Mutating a minibinder against an HTH gntR-type domain-containing protein

The target is an HTH gntR-type domain-containing protein from Sporomusaceae.

Target sequence: MSEVVSSAGKTSLSDLAHNTLKNMLLNLELRPGSPITEIQLMETLGMSRTPIRQALHRLEQEGFVNLTPRKGWFVADISLRDIQEIFVVREALEGIAARLAAESITDDVLRELNEYMVRVSSATAPDGQEAVDPGDILHDQIFAAVDNKQMNRVLGLYGDHLRRFHIMAIRLPGRALLSYQEHCEILQALTKRDGEGAEQAMRNHIRSSKRSLFEAIVNERVVW

Starting binder: MSDDDKKDLKKLLKRIEFIIKFYLKNAKYSSYYSYYSGSGFGFDDAIALIAHAIIQYIKKQSKQ

Structure prediction before any mutation:
Amino acid sequence: MSEVVSSAGKTSLSDLAHNTLKNMLLNLELRPGSPITEIQLMETLGMSRTPIRQALHRLEQEGFVNLTPRKGWFVADISLRDIQEIFVVREALEGIAARLAAESITDDVLRELNEYMVRVSSATAPDGQEAVDPGDILHDQIFAAVDNKQMNRVLGLYGDHLRRFHIMAIRLPGRALLSYQEHCEILQALTKRDGEGAEQAMRNHIRSSKRSLFEAIVNERVVW
Amino acid sequence: MSDDDKKDLKKLLKRIEFIIKFYLKNAKYSSYYSYYSGSGFGFDDAIALIAHAIIQYIKKQSKQ
């Protein structure tokens, strides 16, 4: 019987709990500022307290949860300062990447991106959202076309934060549609091989995303 | 089957349902910068959780 669990590969129960809990946090299943009930997690995942606590301590070291004496575990609050600081780096890095991609992105990739954007415009939202999120495929293809290892490394430092911010953004009413329109503008500039236009469209998209997030958090409108 | 056995089976089925719904919800969110984050909840993670849940259920039944 224990051999069936080991068939999940080299993953310990602590690692599985950590990955599962981290994805709950990044996907906003566990809301920022809310309490984390160890007993509920044990029942939900079918695990004893030890792997759950090990996972929570790892998440605390990563800054996603806090242990408050006598009160227990809580999801860490979202830092508006982190959003501001990360989005400045994002705007500069992704803006330059879009400018460079206008020269290096292939016609085959552009065709695939245009086909993808058509599919997204017609797709049904699974959770009753009225517009399907265009996702990160345009961003990924831009960075793949530039193929700059140092840009990739810098982006990687913020990967978990960027994923969390993206998921927050797509839950905001109307944000998925705006992101779709903004991605189409970037793609149009890339198709025209207009490097300055592509950079400006990307910078506008990133600034627009930041404004939406700030307004939602300040006005307590984030839908969990 | 006893009332306790029915309760244990119900817990297993609810846990499996949660895992499947969690996987499906995560699948709709494409991995934003996932190439660089190293984080993700995929099909293999869901299978590992389900397998673990089933094994824990079987172990509890064999102790009866």

All structures here are computer models, and the binding outcomes are predicted from them rather than measured.

The first variant, Ser31Asn/Tyr35Arg, ranks higher than the starting binder. Tyr35, in the binder's second helix, has no lasting contact with the target, whereas the positively charged arginine forms a salt bridge with target Asp140. Loop residue 31 only grazes the target before and after. The salt bridge is the likelier explanation, though the mutations are not tested separately. Both are kept.

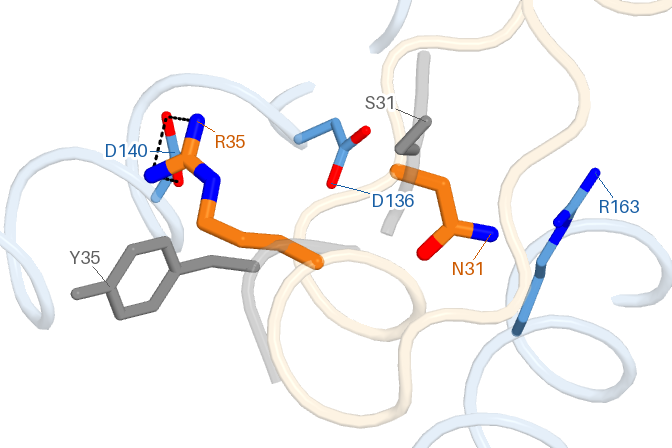
Ser31Asn/Tyr35Arg near target Asp136, Asp140 and Arg163, with old side chains gray, new ones orange and target residues blue. Throughout, dashed lines are the polar contacts of just the one model drawn; the text goes by what most predictions agree on, which may be fewer bonds.

With Arg35Lys/Tyr36Asn, the modelled interaction gets weaker, and the variant is dropped. Lysine preserves the bridge to target Asp140. Next door, Tyr36 lies against target Asn152 and Leu155, while asparagine only hydrogen-bonds to the Asn152 backbone. Uncovering the nonpolar leucine may be the cost, although several hydrogen bonds elsewhere also disappear.

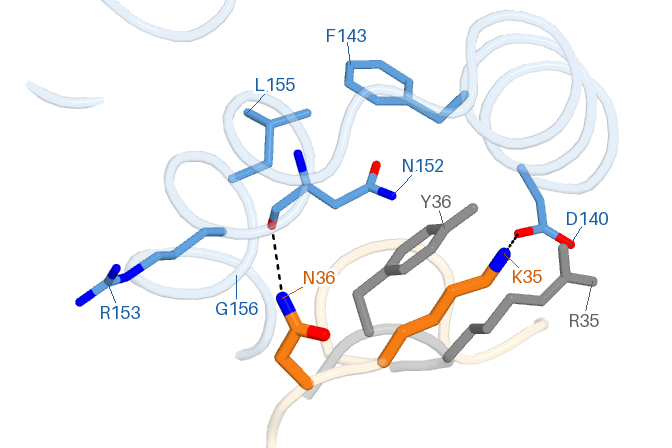
Arg35Lys/Tyr36Asn with target Asp140, Asn152 and Leu155.

Arg35Leu/Tyr36Glu ranks far lower and is discarded. The model cannot place this binder reliably, so its contacts are unknown. Chemically, leucine cannot form the bridge to target Asp140, and glutamate puts a charge where a ring covered target Leu155.

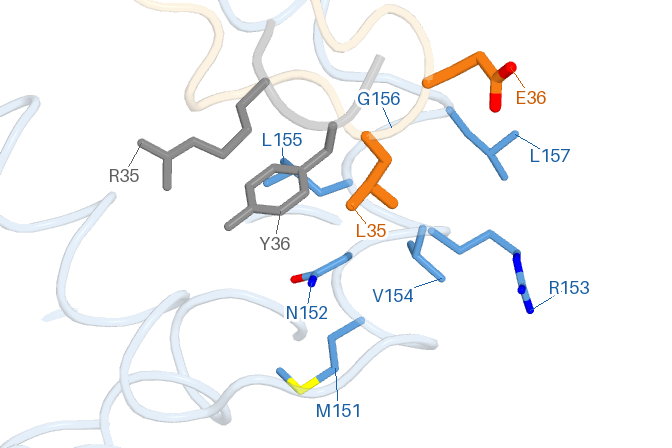
Arg35Leu/Tyr36Glu laid onto the earlier design's pose, near target Asn152, Leu155 and Gly156.

Arg15Tyr/Tyr36Lys is expected to be a much weaker binder and is also set aside. Its position on the target is again uncertain. The mutations remove Arg15, in the first helix, which hydrogen-bonds to the backbone of target Glu43 and rests along Thr44 to Gly46, and they put a charge at position 36. Either could be responsible.

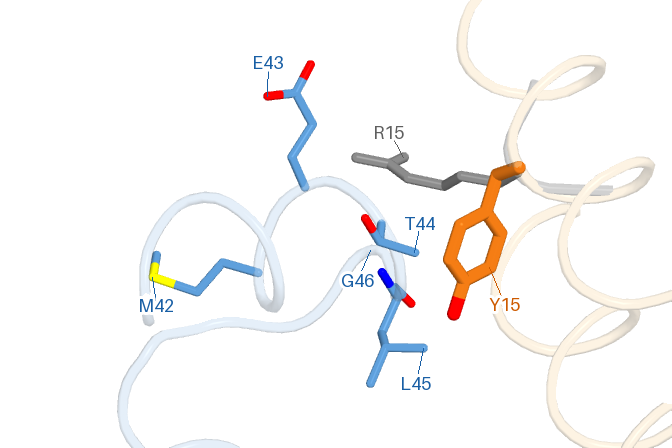
Arg15Tyr laid onto the earlier design's pose, beside target Met42 to Gly46.

Tyr36Arg/Leu49Ala underperforms in silico and is not kept. Arg36 retains the contacts with target Asn152 and Leu155, and adds a salt bridge to Asp140, contact with Phe143 and a hydrogen bond to Asn152. In the third helix, Ala49 still meets target Leu16 but offers less nonpolar surface than leucine. That loss, or the charge at 36, may outweigh the gains: more contacts need not mean a better design.

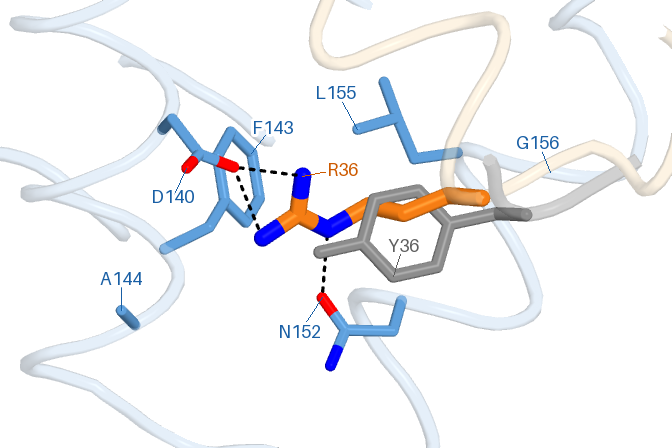
Tyr36Arg among target Asp140, Phe143, Asn152 and Leu155.

For Gly40Leu/Ala53Asn, predicted affinity increases, making this the best design so far. Loop residue 40 keeps its hydrogen bond to target Asn19, which uses the binder's backbone and needs no particular side chain. In the third helix, Ala53 has no persistent contact, but asparagine hydrogen-bonds to the backbone of target Leu45. That bond may help, as may replacing a flexible glycine.

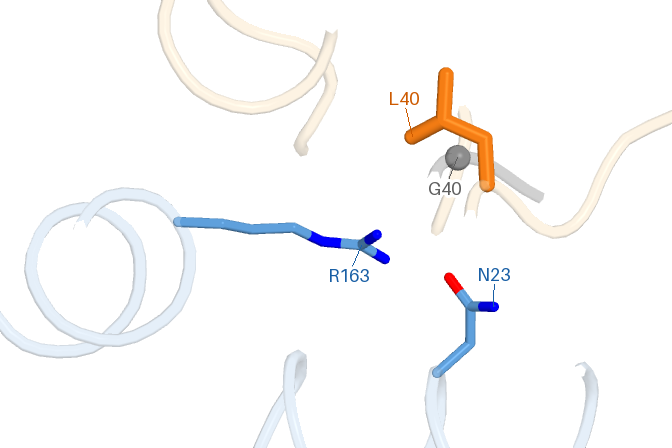
Gly40Leu near target Asn23 and Arg163.

Tyr29Asn/Tyr36Leu ranks higher, and both mutations are carried forward. At the end of the first helix, Tyr29 touches target Ile167 and Ile170 and hydrogen-bonds to Arg171, and asparagine gives all of this up. Leu36 stays against target Leu155, a natural hydrophobic pairing. The contacts do not explain the gain, but they suggest that neither ring is essential.

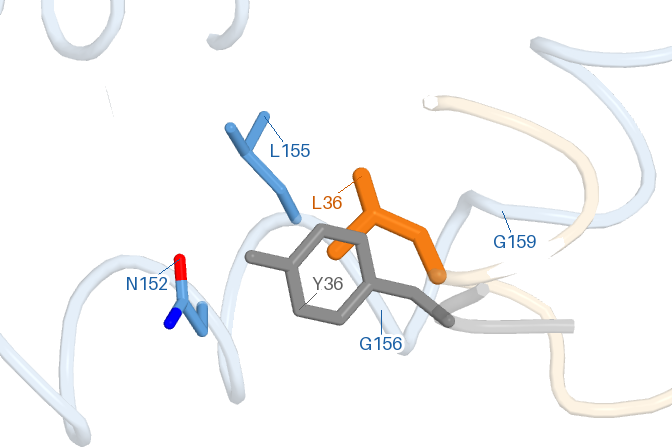
Tyr36Leu with target Asn152, Leu155, Gly156 and Gly159.

Phe22Leu/Asn26Thr leaves predicted affinity about the same and is not adopted. Both residues sit in the first helix. Phe22 spans target Asn23, Met24 and Glu29, while leucine reaches only Met24. Thr26 keeps the hydrogen bond to target Asn27 but loses the one to Arg163. New contacts from binder Lys25 and Asn29 may compensate.

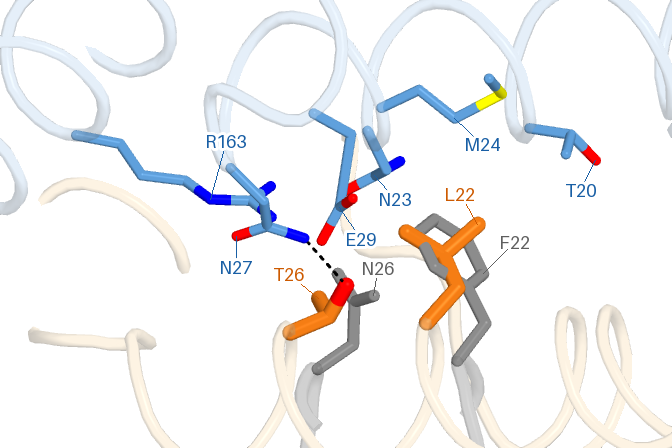
Phe22Leu/Asn26Thr with target Asn23, Met24, Asn27, Glu29 and Arg163.

Lys25Thr/Asn31Gly also ranks about level with the best design so far, which stays in place. Threonine gives up the first helix's salt bridge to target Glu29, and glycine loosens the contact that Asn31 now makes with target Asp136. Neither interaction seems decisive, perhaps because water competes well for such polar groups.

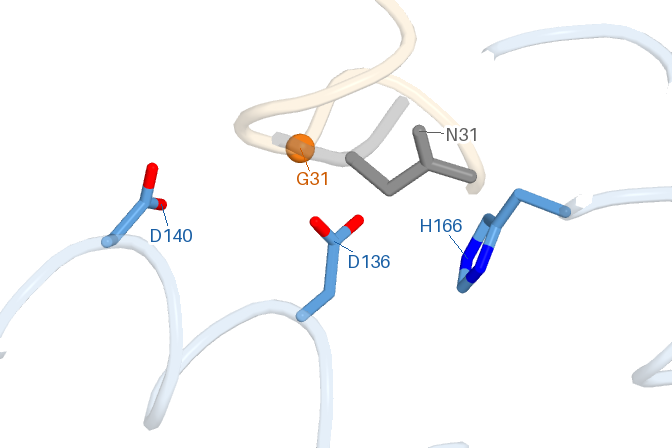
Asn31Gly near target Asp136, Asp140 and His166.

With Asp3Glu/Leu40Ile, the modelled interaction gets stronger, and this becomes the best design so far. Residue 3, at the start of the first helix, stays clear of the target, and Ile40 makes the same backbone bond to target Asn19. Elsewhere, binder Asn26 gains contact with target Asn23, and binder Asn29 with target Ile167, while other contacts fade. Isoleucine, branched close to the backbone, may shape the loop differently, but the contacts give no clear cause.

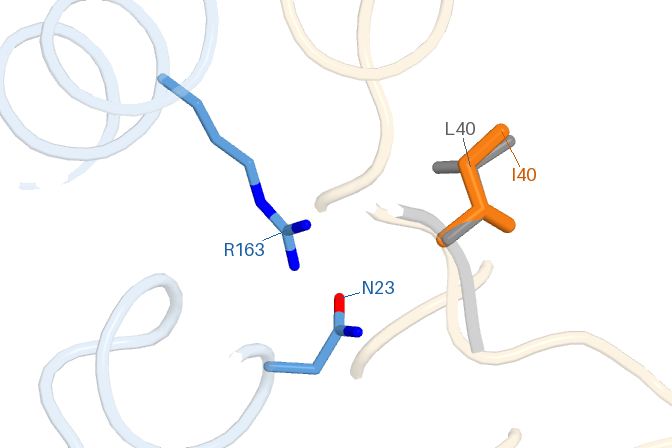
Leu40Ile near target Asn23 and Arg163.

Ser37Pro/Asp44Glu underperforms badly in silico and is rejected. Ser37, in the second helix, fits against target Gly159 and hydrogen-bonds to Asp160. Proline loses both interactions, merely brushing target Asn152 and Gly156, and its ring tends to distort helices. Residue 44, in the third helix, has little contact either way, so proline is the likelier cause.

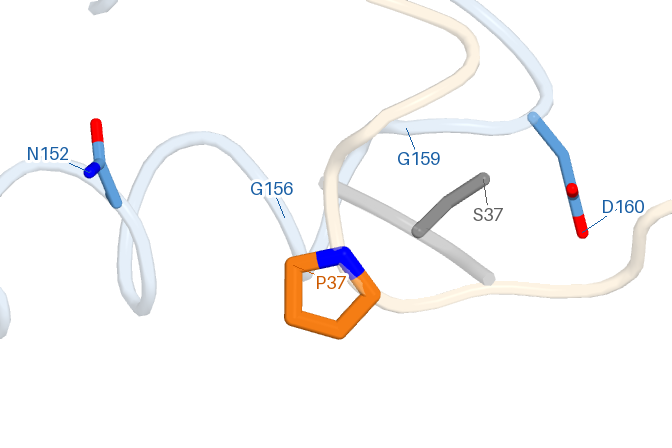
Ser37Pro with target Asn152, Gly156, Gly159 and Asp160.

Lys25His/Asn53Leu ranks far lower and is not retained. Histidine loses the salt bridge to target Glu29, while Leu53 touches target Gly46 but cannot make the side-chain hydrogen bond to the Leu45 backbone. Since the threonine variant lost the same bridge with little effect, suspicion falls on position 53, though histidine could itself fit poorly.

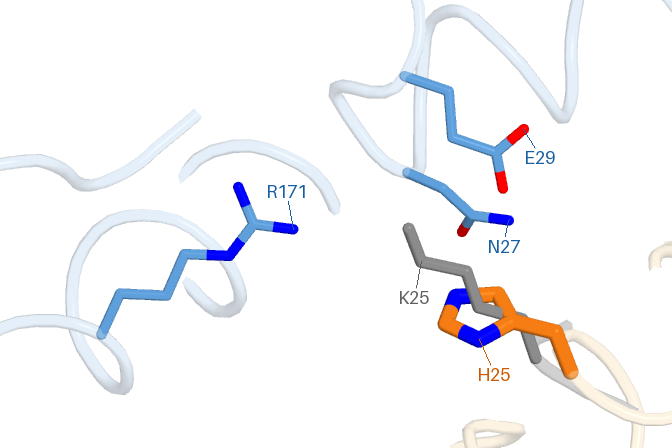
Lys25His near target Asn27, Glu29 and Arg171.

For Arg35Tyr/Ile40Met, predicted affinity decreases sharply, so the variant is dropped. In the best design so far, Arg35 bridges to target Asp136 as well as Asp140, and the restored tyrosine holds on to neither. Met40 keeps the backbone bond to target Asn19. This agrees with a need for positive charge at 35, although methionine may share the blame.

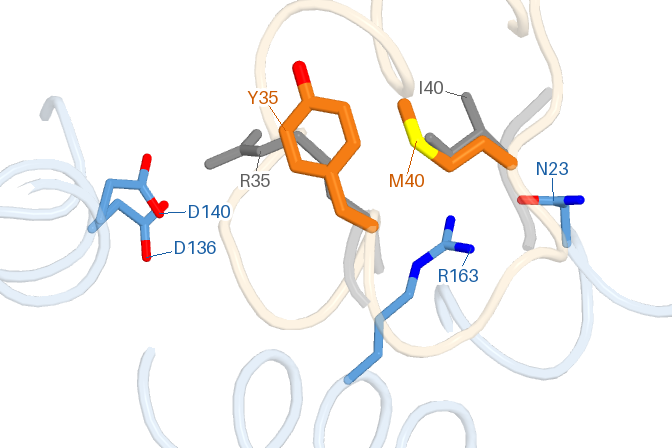
Arg35Tyr/Ile40Met with target Asn23, Asp136, Asp140 and Arg163.

Phe22Leu/Ile40Leu is expected to be a weaker binder and is not kept. Leu22 retains target Met24 but loses Thr20, Asn23 and Glu29. Leu40 now lacks the backbone bond to target Asn19 and only skims Asn23 and Arg163. Leu22 was tolerated alongside Thr26, and Leu40 made that bond earlier, so these effects may depend on their surroundings.

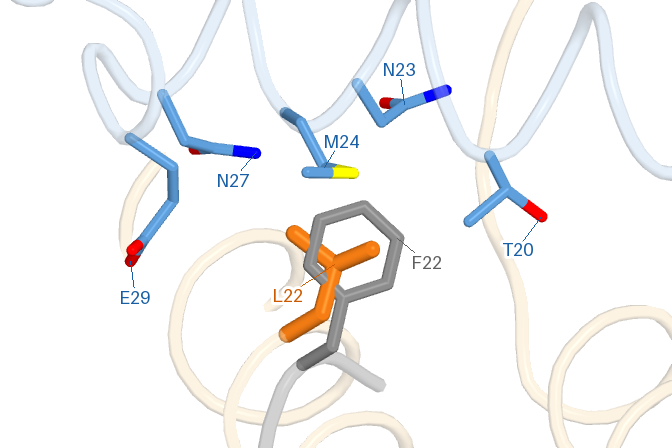
Phe22Leu with target Thr20, Asn23, Met24 and Glu29.

Arg15Asn/Asn26Thr ranks lower, leaving the best design so far unchanged. Asn15 still hydrogen-bonds to the backbone of target Glu43 but touches Thr44 in place of Gly46. Thr26 loses contact with target Asn23 and the hydrogen bonds to Asn27 and Arg163. Because Thr26 appeared in a neutral variant, losing arginine's length or charge may matter, but Thr26 also makes poorer contacts this time.

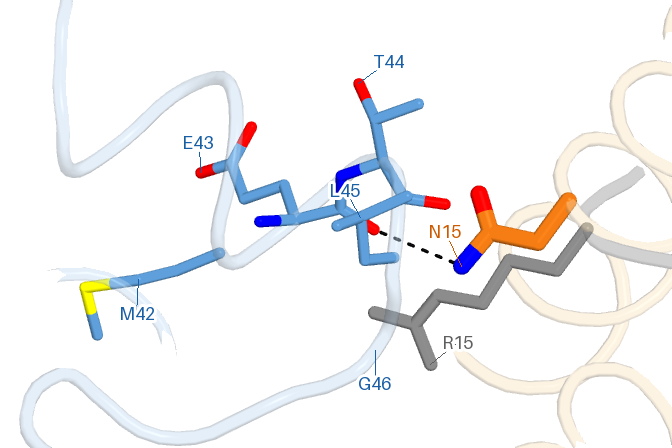
Arg15Asn beside target Met42 to Gly46.

The best design overall carries Asp3Glu/Tyr29Asn/Ser31Asn/Tyr35Arg/Tyr36Leu/Gly40Ile/Ala53Asn. It ranks far higher than the starting binder, and its interface is modelled with confidence.

Final binder: MSEDDKKDLKKLLKRIEFIIKFYLKNAKNSNYYSRLSGSIFGFDDAIALIAHNIIQYIKKQSKQ

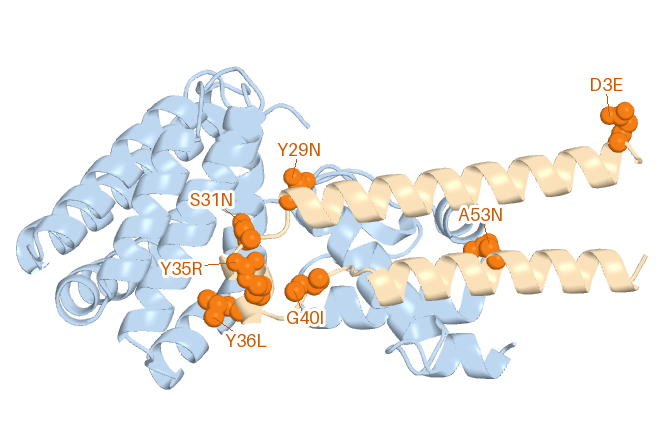
The final complex, with the target pale blue, the binder pale orange and side chains that differ from the start as orange spheres.

What the predictions favor for this target comes from paired mutations, so each preference is an inference. On the binder's second helix, they favor arginine at 35 facing target Asp136 and Asp140, a hydrophobic residue such as leucine at 36 against target Leu155, and a small hydrogen-bonding serine at 37 beside target Gly159 and Asp160. Binder Tyr32 and Tyr33 also make extensive contacts, though neither was mutated.

Elsewhere, they favor Arg15 and Asn53 bonding to the target backbone at Glu43 and Leu45, and isoleucine at 40, whose backbone bonds to target Asn19. Nonpolar contact comes from binder Phe18 and Phe22 on target Met24, and binder Ala48 and Leu49 on target Leu16. Position 29 needs no aromatic ring, and 31 appears tolerant. The predictions argue against uncharged residues at 35, charged or small polar ones at 36, proline at 37, and giving up the backbone-binding side chains at 15 and 53.